# Mutating a nanobody against a response regulator transcription factor

The target is a response regulator transcription factor from the Terrabacteria group, possibly a single domain of it.

Target sequence: MKLAAVVADLMMYSRIEAVASAAGAGLVRVDTPAELPPPGELDLVLIDWSARHPDWAKAIRGWLGSNTSARVIMFGQHTDLVAHREARAAGLGPMVARSKLISDLARLID

Starting nanobody, numbered sequentially along its chain: QVQLVESGGGLVQVGGSLRLSCVVSGSVFDYATAGWYRQAPGKRREMVADIPVQLTTNYAGSVKGRFTISRDNAKKTSYLQMNNVKPEDTGVYYCRLQLLRDYWGQGTQVTVSS

Every structure described here, and every gain, loss or tie in binding, is a computed estimate rather than a measurement.

Candidate 1. In the Q54F, L99W, L100W variant, the predicted bond with the target is far weaker than in the parent sequence, initially the starting nanobody. The original CDR3 leucines rest against the target, L99 on R71 and L108, and L100 on M1, D43, L44, R71 and I109. In CDR2, Q54 touches target L92. The variant cannot be placed reliably, so crowding by the larger rings is only a possible explanation.

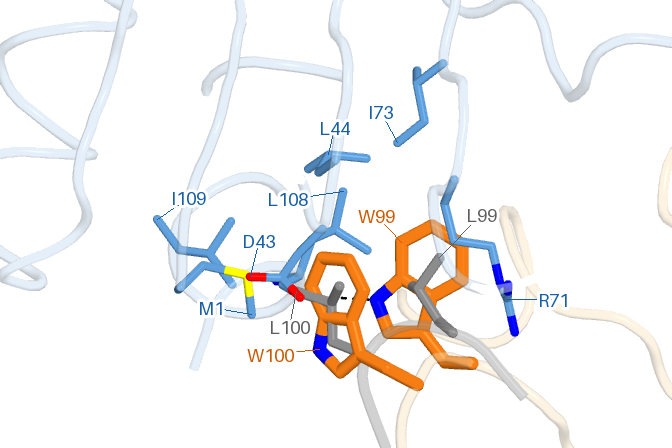
L99W and L100W near target L44, R71 and L108, with old side chains gray, new ones orange and target residues blue. These views use one predicted model apiece and draw its polar contacts as dashes; the discussion ignores those that don't recur across predictions.

Candidate 2. Introducing Y31D, Q54S and R101S into the binder sharply lowers its predicted affinity. In the parent sequence, Y31 of CDR1 lies against target I73, V96, D104 and L108 and hydrogen-bonds to D104, while R101 of CDR3 bonds to the backbone of target D110. No dependable pose emerges, but aspartate would plausibly strip away hydrophobic contact and bring negative charge toward D104.

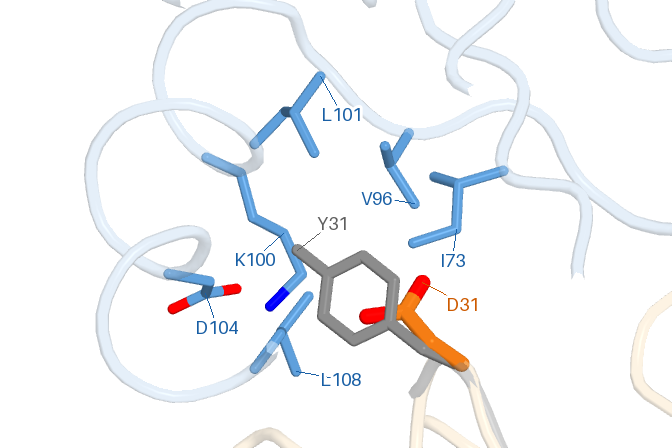
Y31D overlaid on the earlier pose, near target I73, V96, D104 and L108.

Candidate 3. By the model's reckoning, the Y31N, L99I, L100I variant is a much weaker binder than the parent sequence. Its position on the target is uncertain. Asparagine lacks the ring that covers target I73 and V96, and isoleucine branches closer to the backbone than leucine, which may alter how CDR3 fits around target R71.

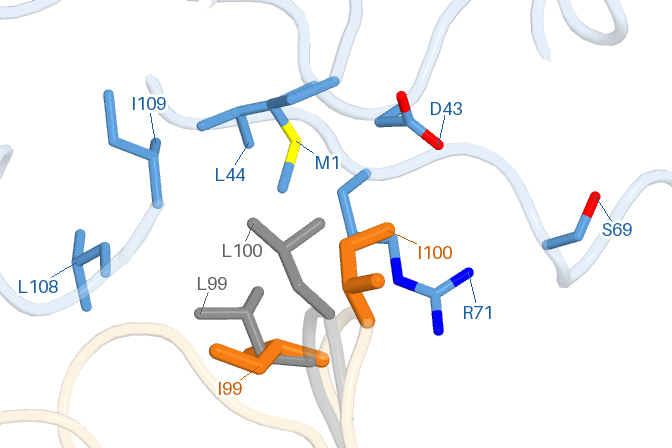
L99I and L100I overlaid on the earlier pose, near target L44, R71 and L108.

Candidate 4. The predicted affinity conferred by S27R, V53R and L99I trails far behind that of the parent sequence. There, S27 of CDR1 hydrogen-bonds to target D104, and V53 of CDR2 sits against target P94. Long, charged arginines may fit poorly in place of these small residues, although the new complex is too uncertain to show it.

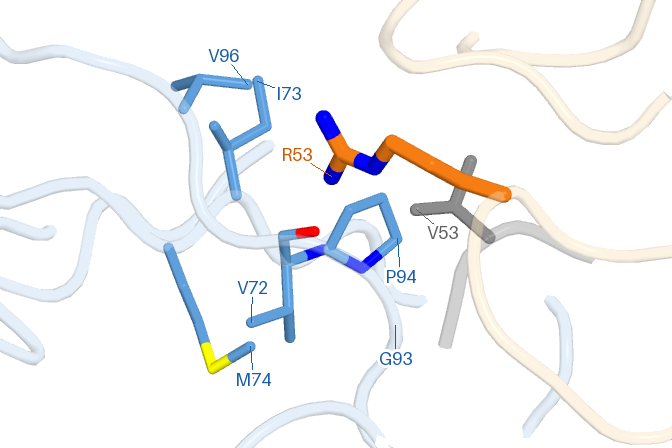
V53R overlaid on the earlier pose, near target G93, P94 and V96.

Candidate 5. P52S, N58K and L99F together probably improve binding. F99 keeps the backbone hydrogen bond to target R71 and the contacts with R71 and L108, and its ring also reaches I73. Binder positions 52 and 58 make no lasting target contact before or after. Fuller coverage of the hydrophobic surface is a likely explanation, though the mutations are not tested separately. This candidate becomes the parent sequence.

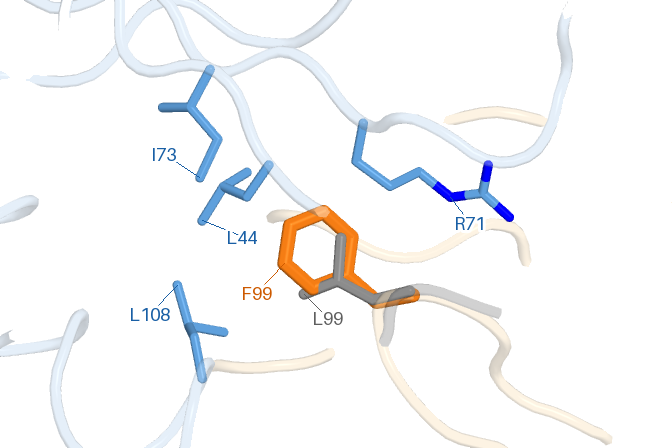
L99F beside target L44, R71, I73 and L108.

Candidate 6. It would seem that V28Y, V53I and F99Y leave affinity for the target much lower. In the parent sequence, V28 of CDR1 and F99 both touch target L108, and V53 touches P94. The variant has no trustworthy pose. Every replacement is larger, and Y99 would bring a hydroxyl toward a mostly nonpolar patch, so both crowding and polarity are suspects.

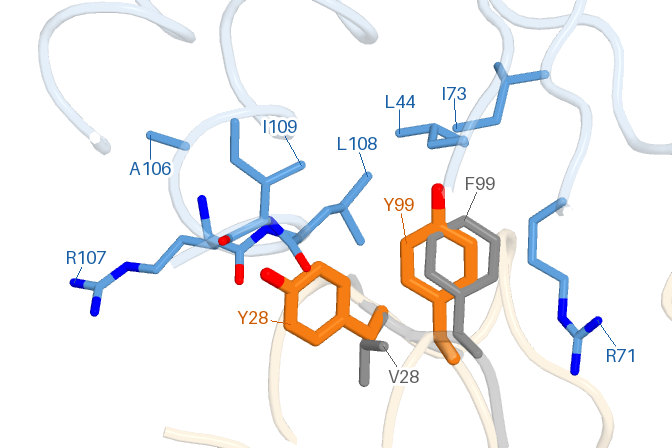
F99Y and V28Y overlaid on the earlier pose, near target R71, I73 and L108.

Candidate 7. In the Y31M, F99W, R101K variant, the modelled bond with the target is far weaker than in the parent sequence. Methionine cannot reproduce tyrosine's hydrogen bond to target D104, tryptophan needs more room near I73, and lysine may not match arginine's bond to the D110 backbone. Without a reliable structure, these remain inferences.

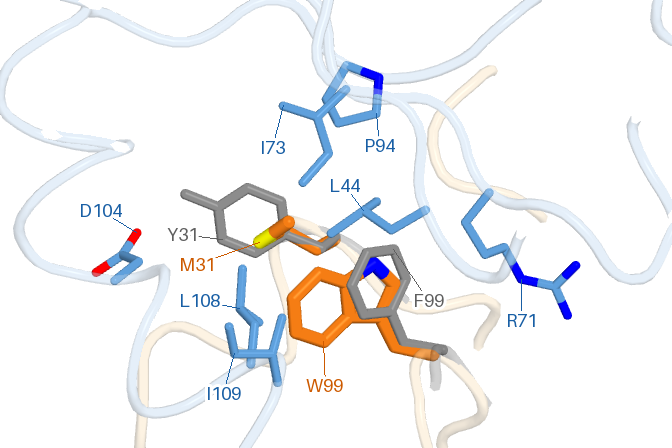
Y31M and F99W overlaid on the earlier pose, near target R71, I73, D104 and L108.

Candidate 8. Introducing V28A, Q54E and Q98E keeps predicted affinity about level. In CDR3, Q98 only grazes target R71, whereas E98 forms a salt bridge with it. E54 preserves the hydrogen bond that Q54 now makes to the target G93 backbone, but trades contact with G91 for G93. Binder Y31 gains contact with target K100, and binder L100 with target L108, while A28 nearly loses L108. Gains and losses may cancel, and the parent sequence stays.

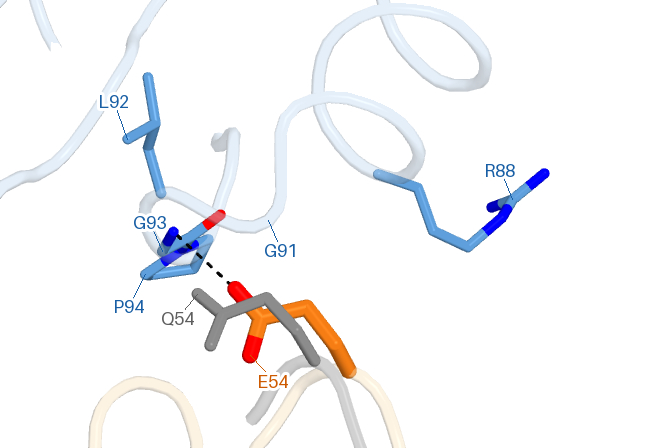
Q54E beside target G91, L92, G93 and P94.

Candidate 9. By the model's reckoning, the V53D, Q54W, F99L variant binds far more weakly than the parent sequence. D53 still meets target P94, but sets a charge against a nonpolar ring. W54 lies on target G93 and P94 without the backbone hydrogen bond. L99 still touches target R71 but loses its hydrogen bond and the contacts with I73 and L108, and binder V28 also leaves L108. The interface appears to loosen across all three loops.

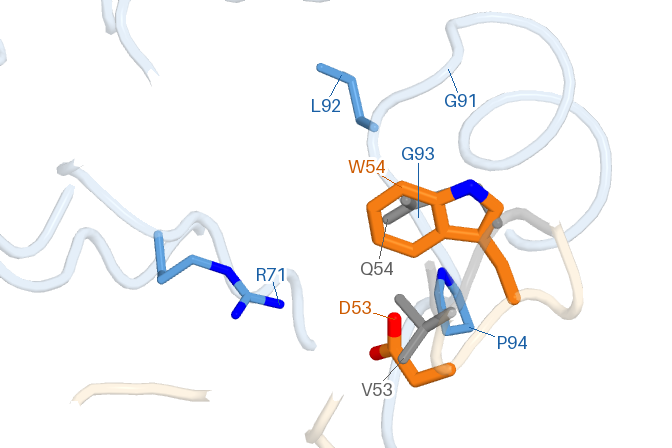
Q54W and V53D beside target G91, G93 and P94.

Candidate 10. The computed affinity conferred by S27D, V28I and R101S falls well short of that of the parent sequence. D27 gains a salt bridge with target K100, but replaces serine's hydrogen bond to D104 with a close approach of like charges. I28 only brushes target L108, and S101 loses the bond to D110. The new salt bridge apparently cannot offset these costs.

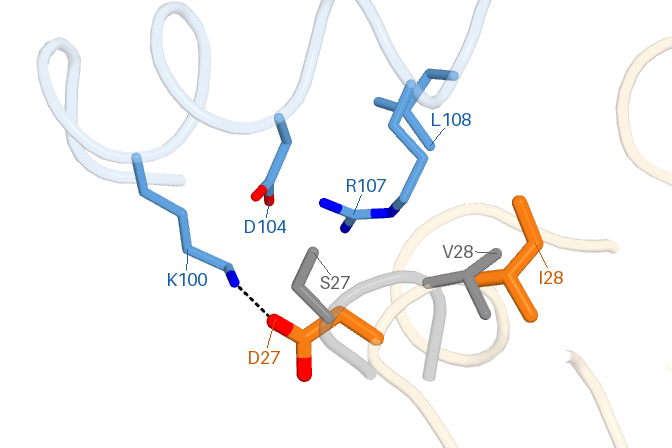
S27D and V28I beside target K100, D104 and L108.

Candidate 11. S52T, K58N and Q98K probably make little difference to binding. Binder positions 52 and 58 still lack steady target contacts, and K98, like glutamine, hardly reaches target R71, which may explain why its positive charge is tolerated. Binder L100 loses contact with target D43 and L44 at no evident cost. The parent sequence is retained.

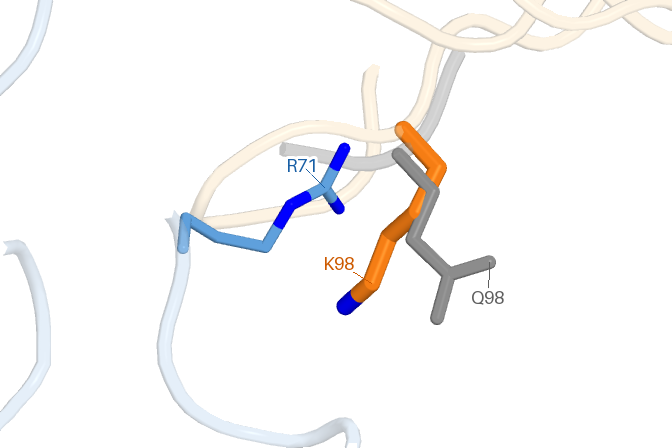
Q98K beside target R71.

Candidate 12. It would seem that S27G, Y31E and R101L leave affinity far lower. The model finds no convincing arrangement for the complex. These mutations remove the side chains that hydrogen-bond to target D104 and D110, and E31 could also repel D104 while covering I73 and V96 poorly.

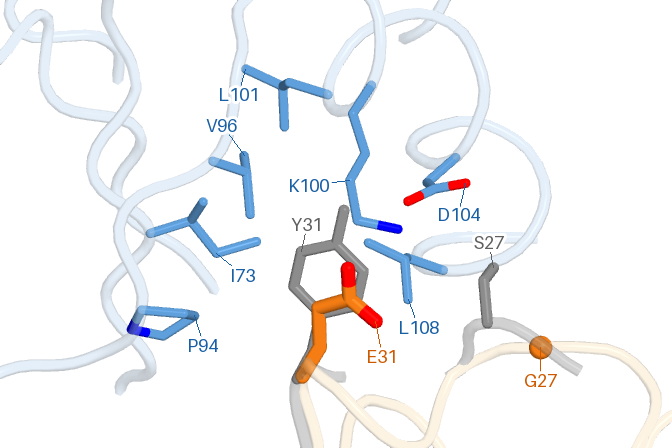
Y31E and S27G overlaid on the earlier pose, near target I73, V96 and D104.

Candidate 13. In the A32S, T56N, Q98E variant, the predicted bond with the target is stronger than in the parent sequence. E98 again turns a glancing contact with target R71 into a salt bridge, and binder Y31 again gains target K100. Binder positions 32 and 56 have no steady target contact in either form. The charge pair plausibly helps, here without the alanine at 28 or glutamate at 54 of candidate 8, though indirect effects of S32 and N56 remain possible. This candidate becomes the parent sequence.

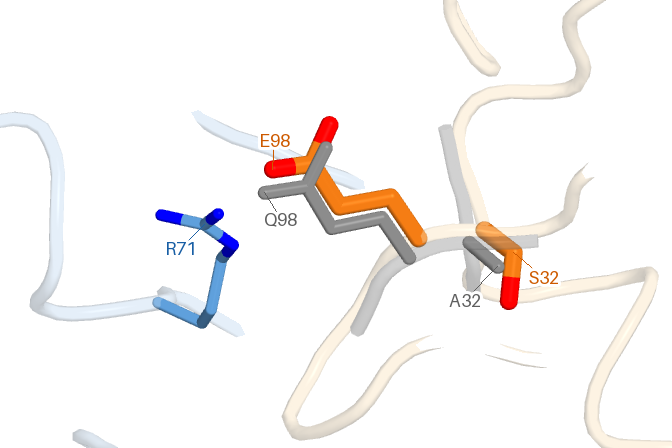
Q98E and A32S, with target R71.

Candidate 14. Introducing S27R, E98Q and F99E greatly lowers predicted affinity. The binding geometry is unresolved, but the mutations remove the serine bonded to target D104, the glutamate paired with R71 and the ring covering I73 and L108. A charge at binder position 99 probably suits those hydrophobic residues poorly, even with R71 nearby.

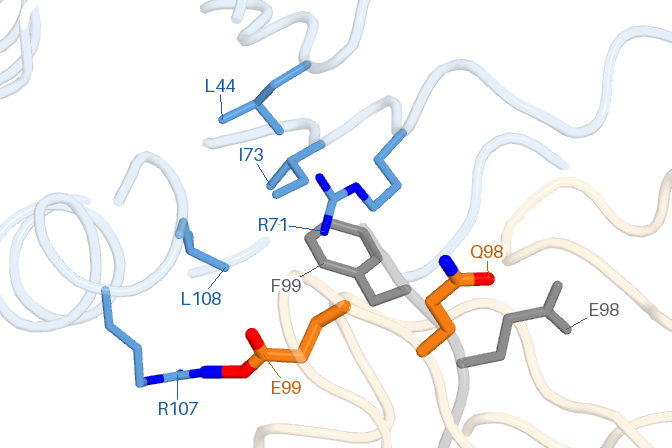
F99E and E98Q near target R71, I73 and L108.

Candidate 15. By the model's reckoning, the D30Y, Y31Q, L100V variant is a far weaker binder than the parent sequence. Tyrosine cannot keep the salt bridge from D30, in CDR1, to target K100. Glutamine offers less nonpolar surface than Y31, and valine may be too short to reach all of leucine's partners, including target L44 and I109. No firm pose is available to test these ideas.

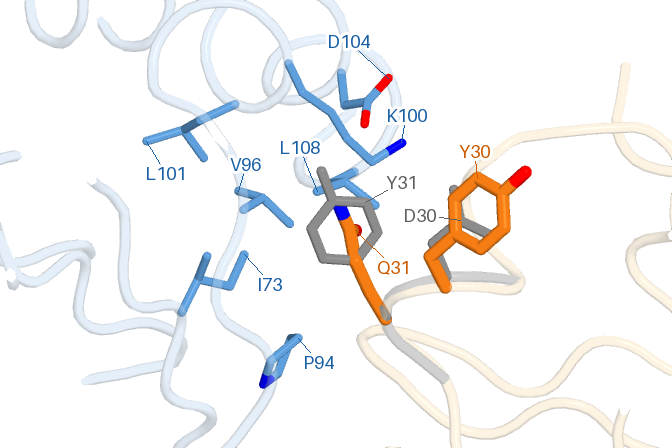
Y31Q and D30Y overlaid on the earlier pose, near target V96, K100 and D104.

Candidate 16. The predicted affinity conferred by S52P, K58N and F99L trails that of the parent sequence. These mutations undo candidate 5. L99 keeps its hold on target R71 and L108 but misses I73, and binder Q54 loses its hydrogen bond to target G93. This supports a role for the phenylalanine ring, although P52 or N58 could also influence CDR2 without touching the target.

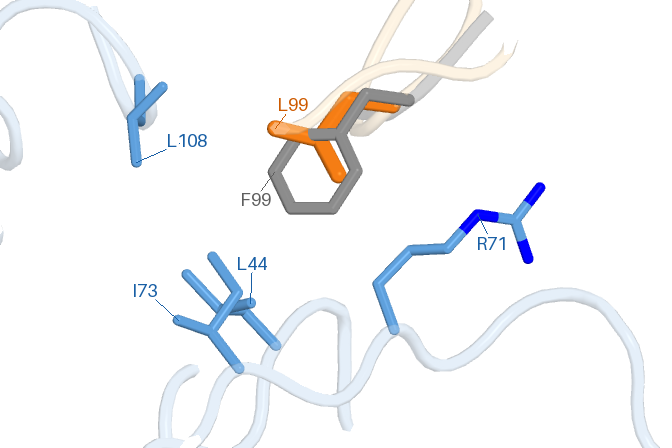
F99L beside target L44, R71, I73 and L108.

Candidate 17. V53Q, Q54H and E98Y probably impair binding severely. Q53 stays against target P94, and H54 keeps the bond to the G93 backbone while exchanging G91 for R88. Y98 leans on target R71 but cannot form a salt bridge. That loss and a polar residue against P94 may contribute, though the contacts do not fully explain so large a drop.

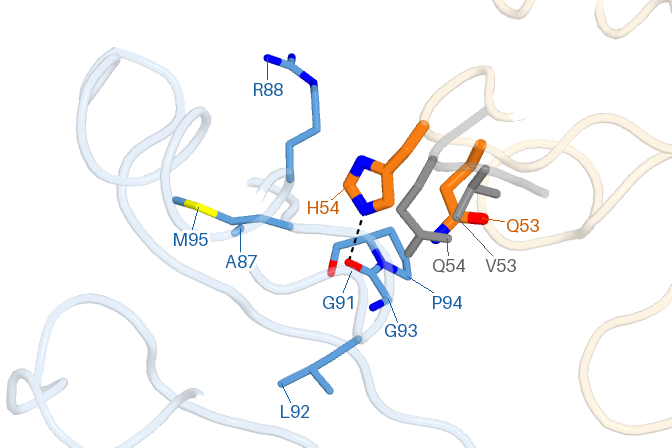
Q54H and V53Q beside target R88, G93 and P94.

Candidate 18. It would seem that S27A, Y31R and L100I leave affinity much lower. Alanine lacks the hydroxyl that bonds to target D104. Arginine could pair with D104, but is a poor substitute for a ring against I73, V96 and L108, and isoleucine reshapes the contact near target L44. The pose is too doubtful to separate these effects.

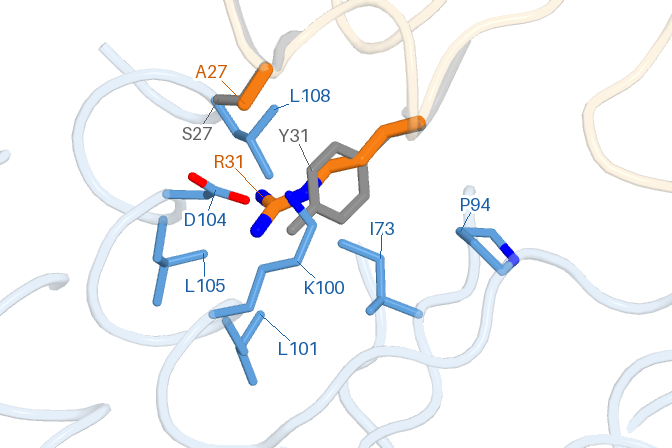
Y31R and S27A overlaid on the earlier pose, near target I73, D104 and L108.

The best design is candidate 13, carrying A32S, P52S, T56N, N58K, Q98E and L99F. It is predicted to bind far better than the starting nanobody, with moderate confidence in the modelled interface.

Final sequence: QVQLVESGGGLVQVGGSLRLSCVVSGSVFDYSTAGWYRQAPGKRREMVADISVQLNTKYAGSVKGRFTISRDNAKKTSYLQMNNVKPEDTGVYYCRLEFLRDYWGQGTQVTVSS

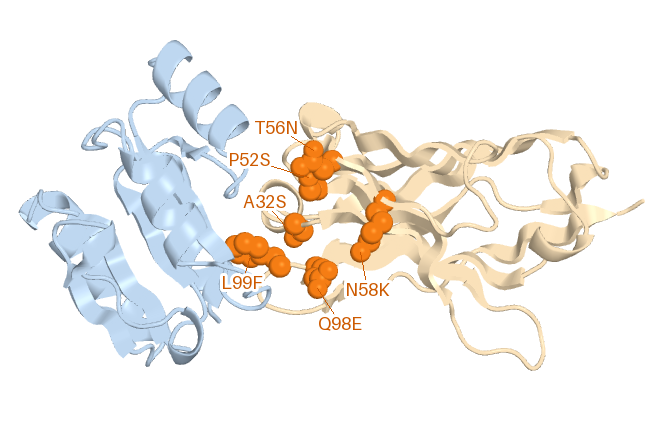
The final complex, with the target pale blue, the binder pale orange and side chains that differ from the start as orange spheres.

The predictions favor a binder that covers the target's hydrophobic I73, V96 and L108 with Y31 and F99, supported by V28, and keeps L100 against target L44 and I109. Around this core, they favor matched polar partners: binder S27 and Y31 for target D104, D30 for K100, E98 for R71, and R101 for the D110 backbone. In CDR2, they favor a small nonpolar V53 against target P94 and a hydrogen-bonding side chain at 54 for the G93 backbone.

They disfavor replacing Y31 or L100, placing tryptophan, tyrosine, isoleucine or a charge at 99, and bringing an acidic side chain close to target D104. Since every candidate combines mutations, these preferences are inferred from groups of changes rather than established one position at a time.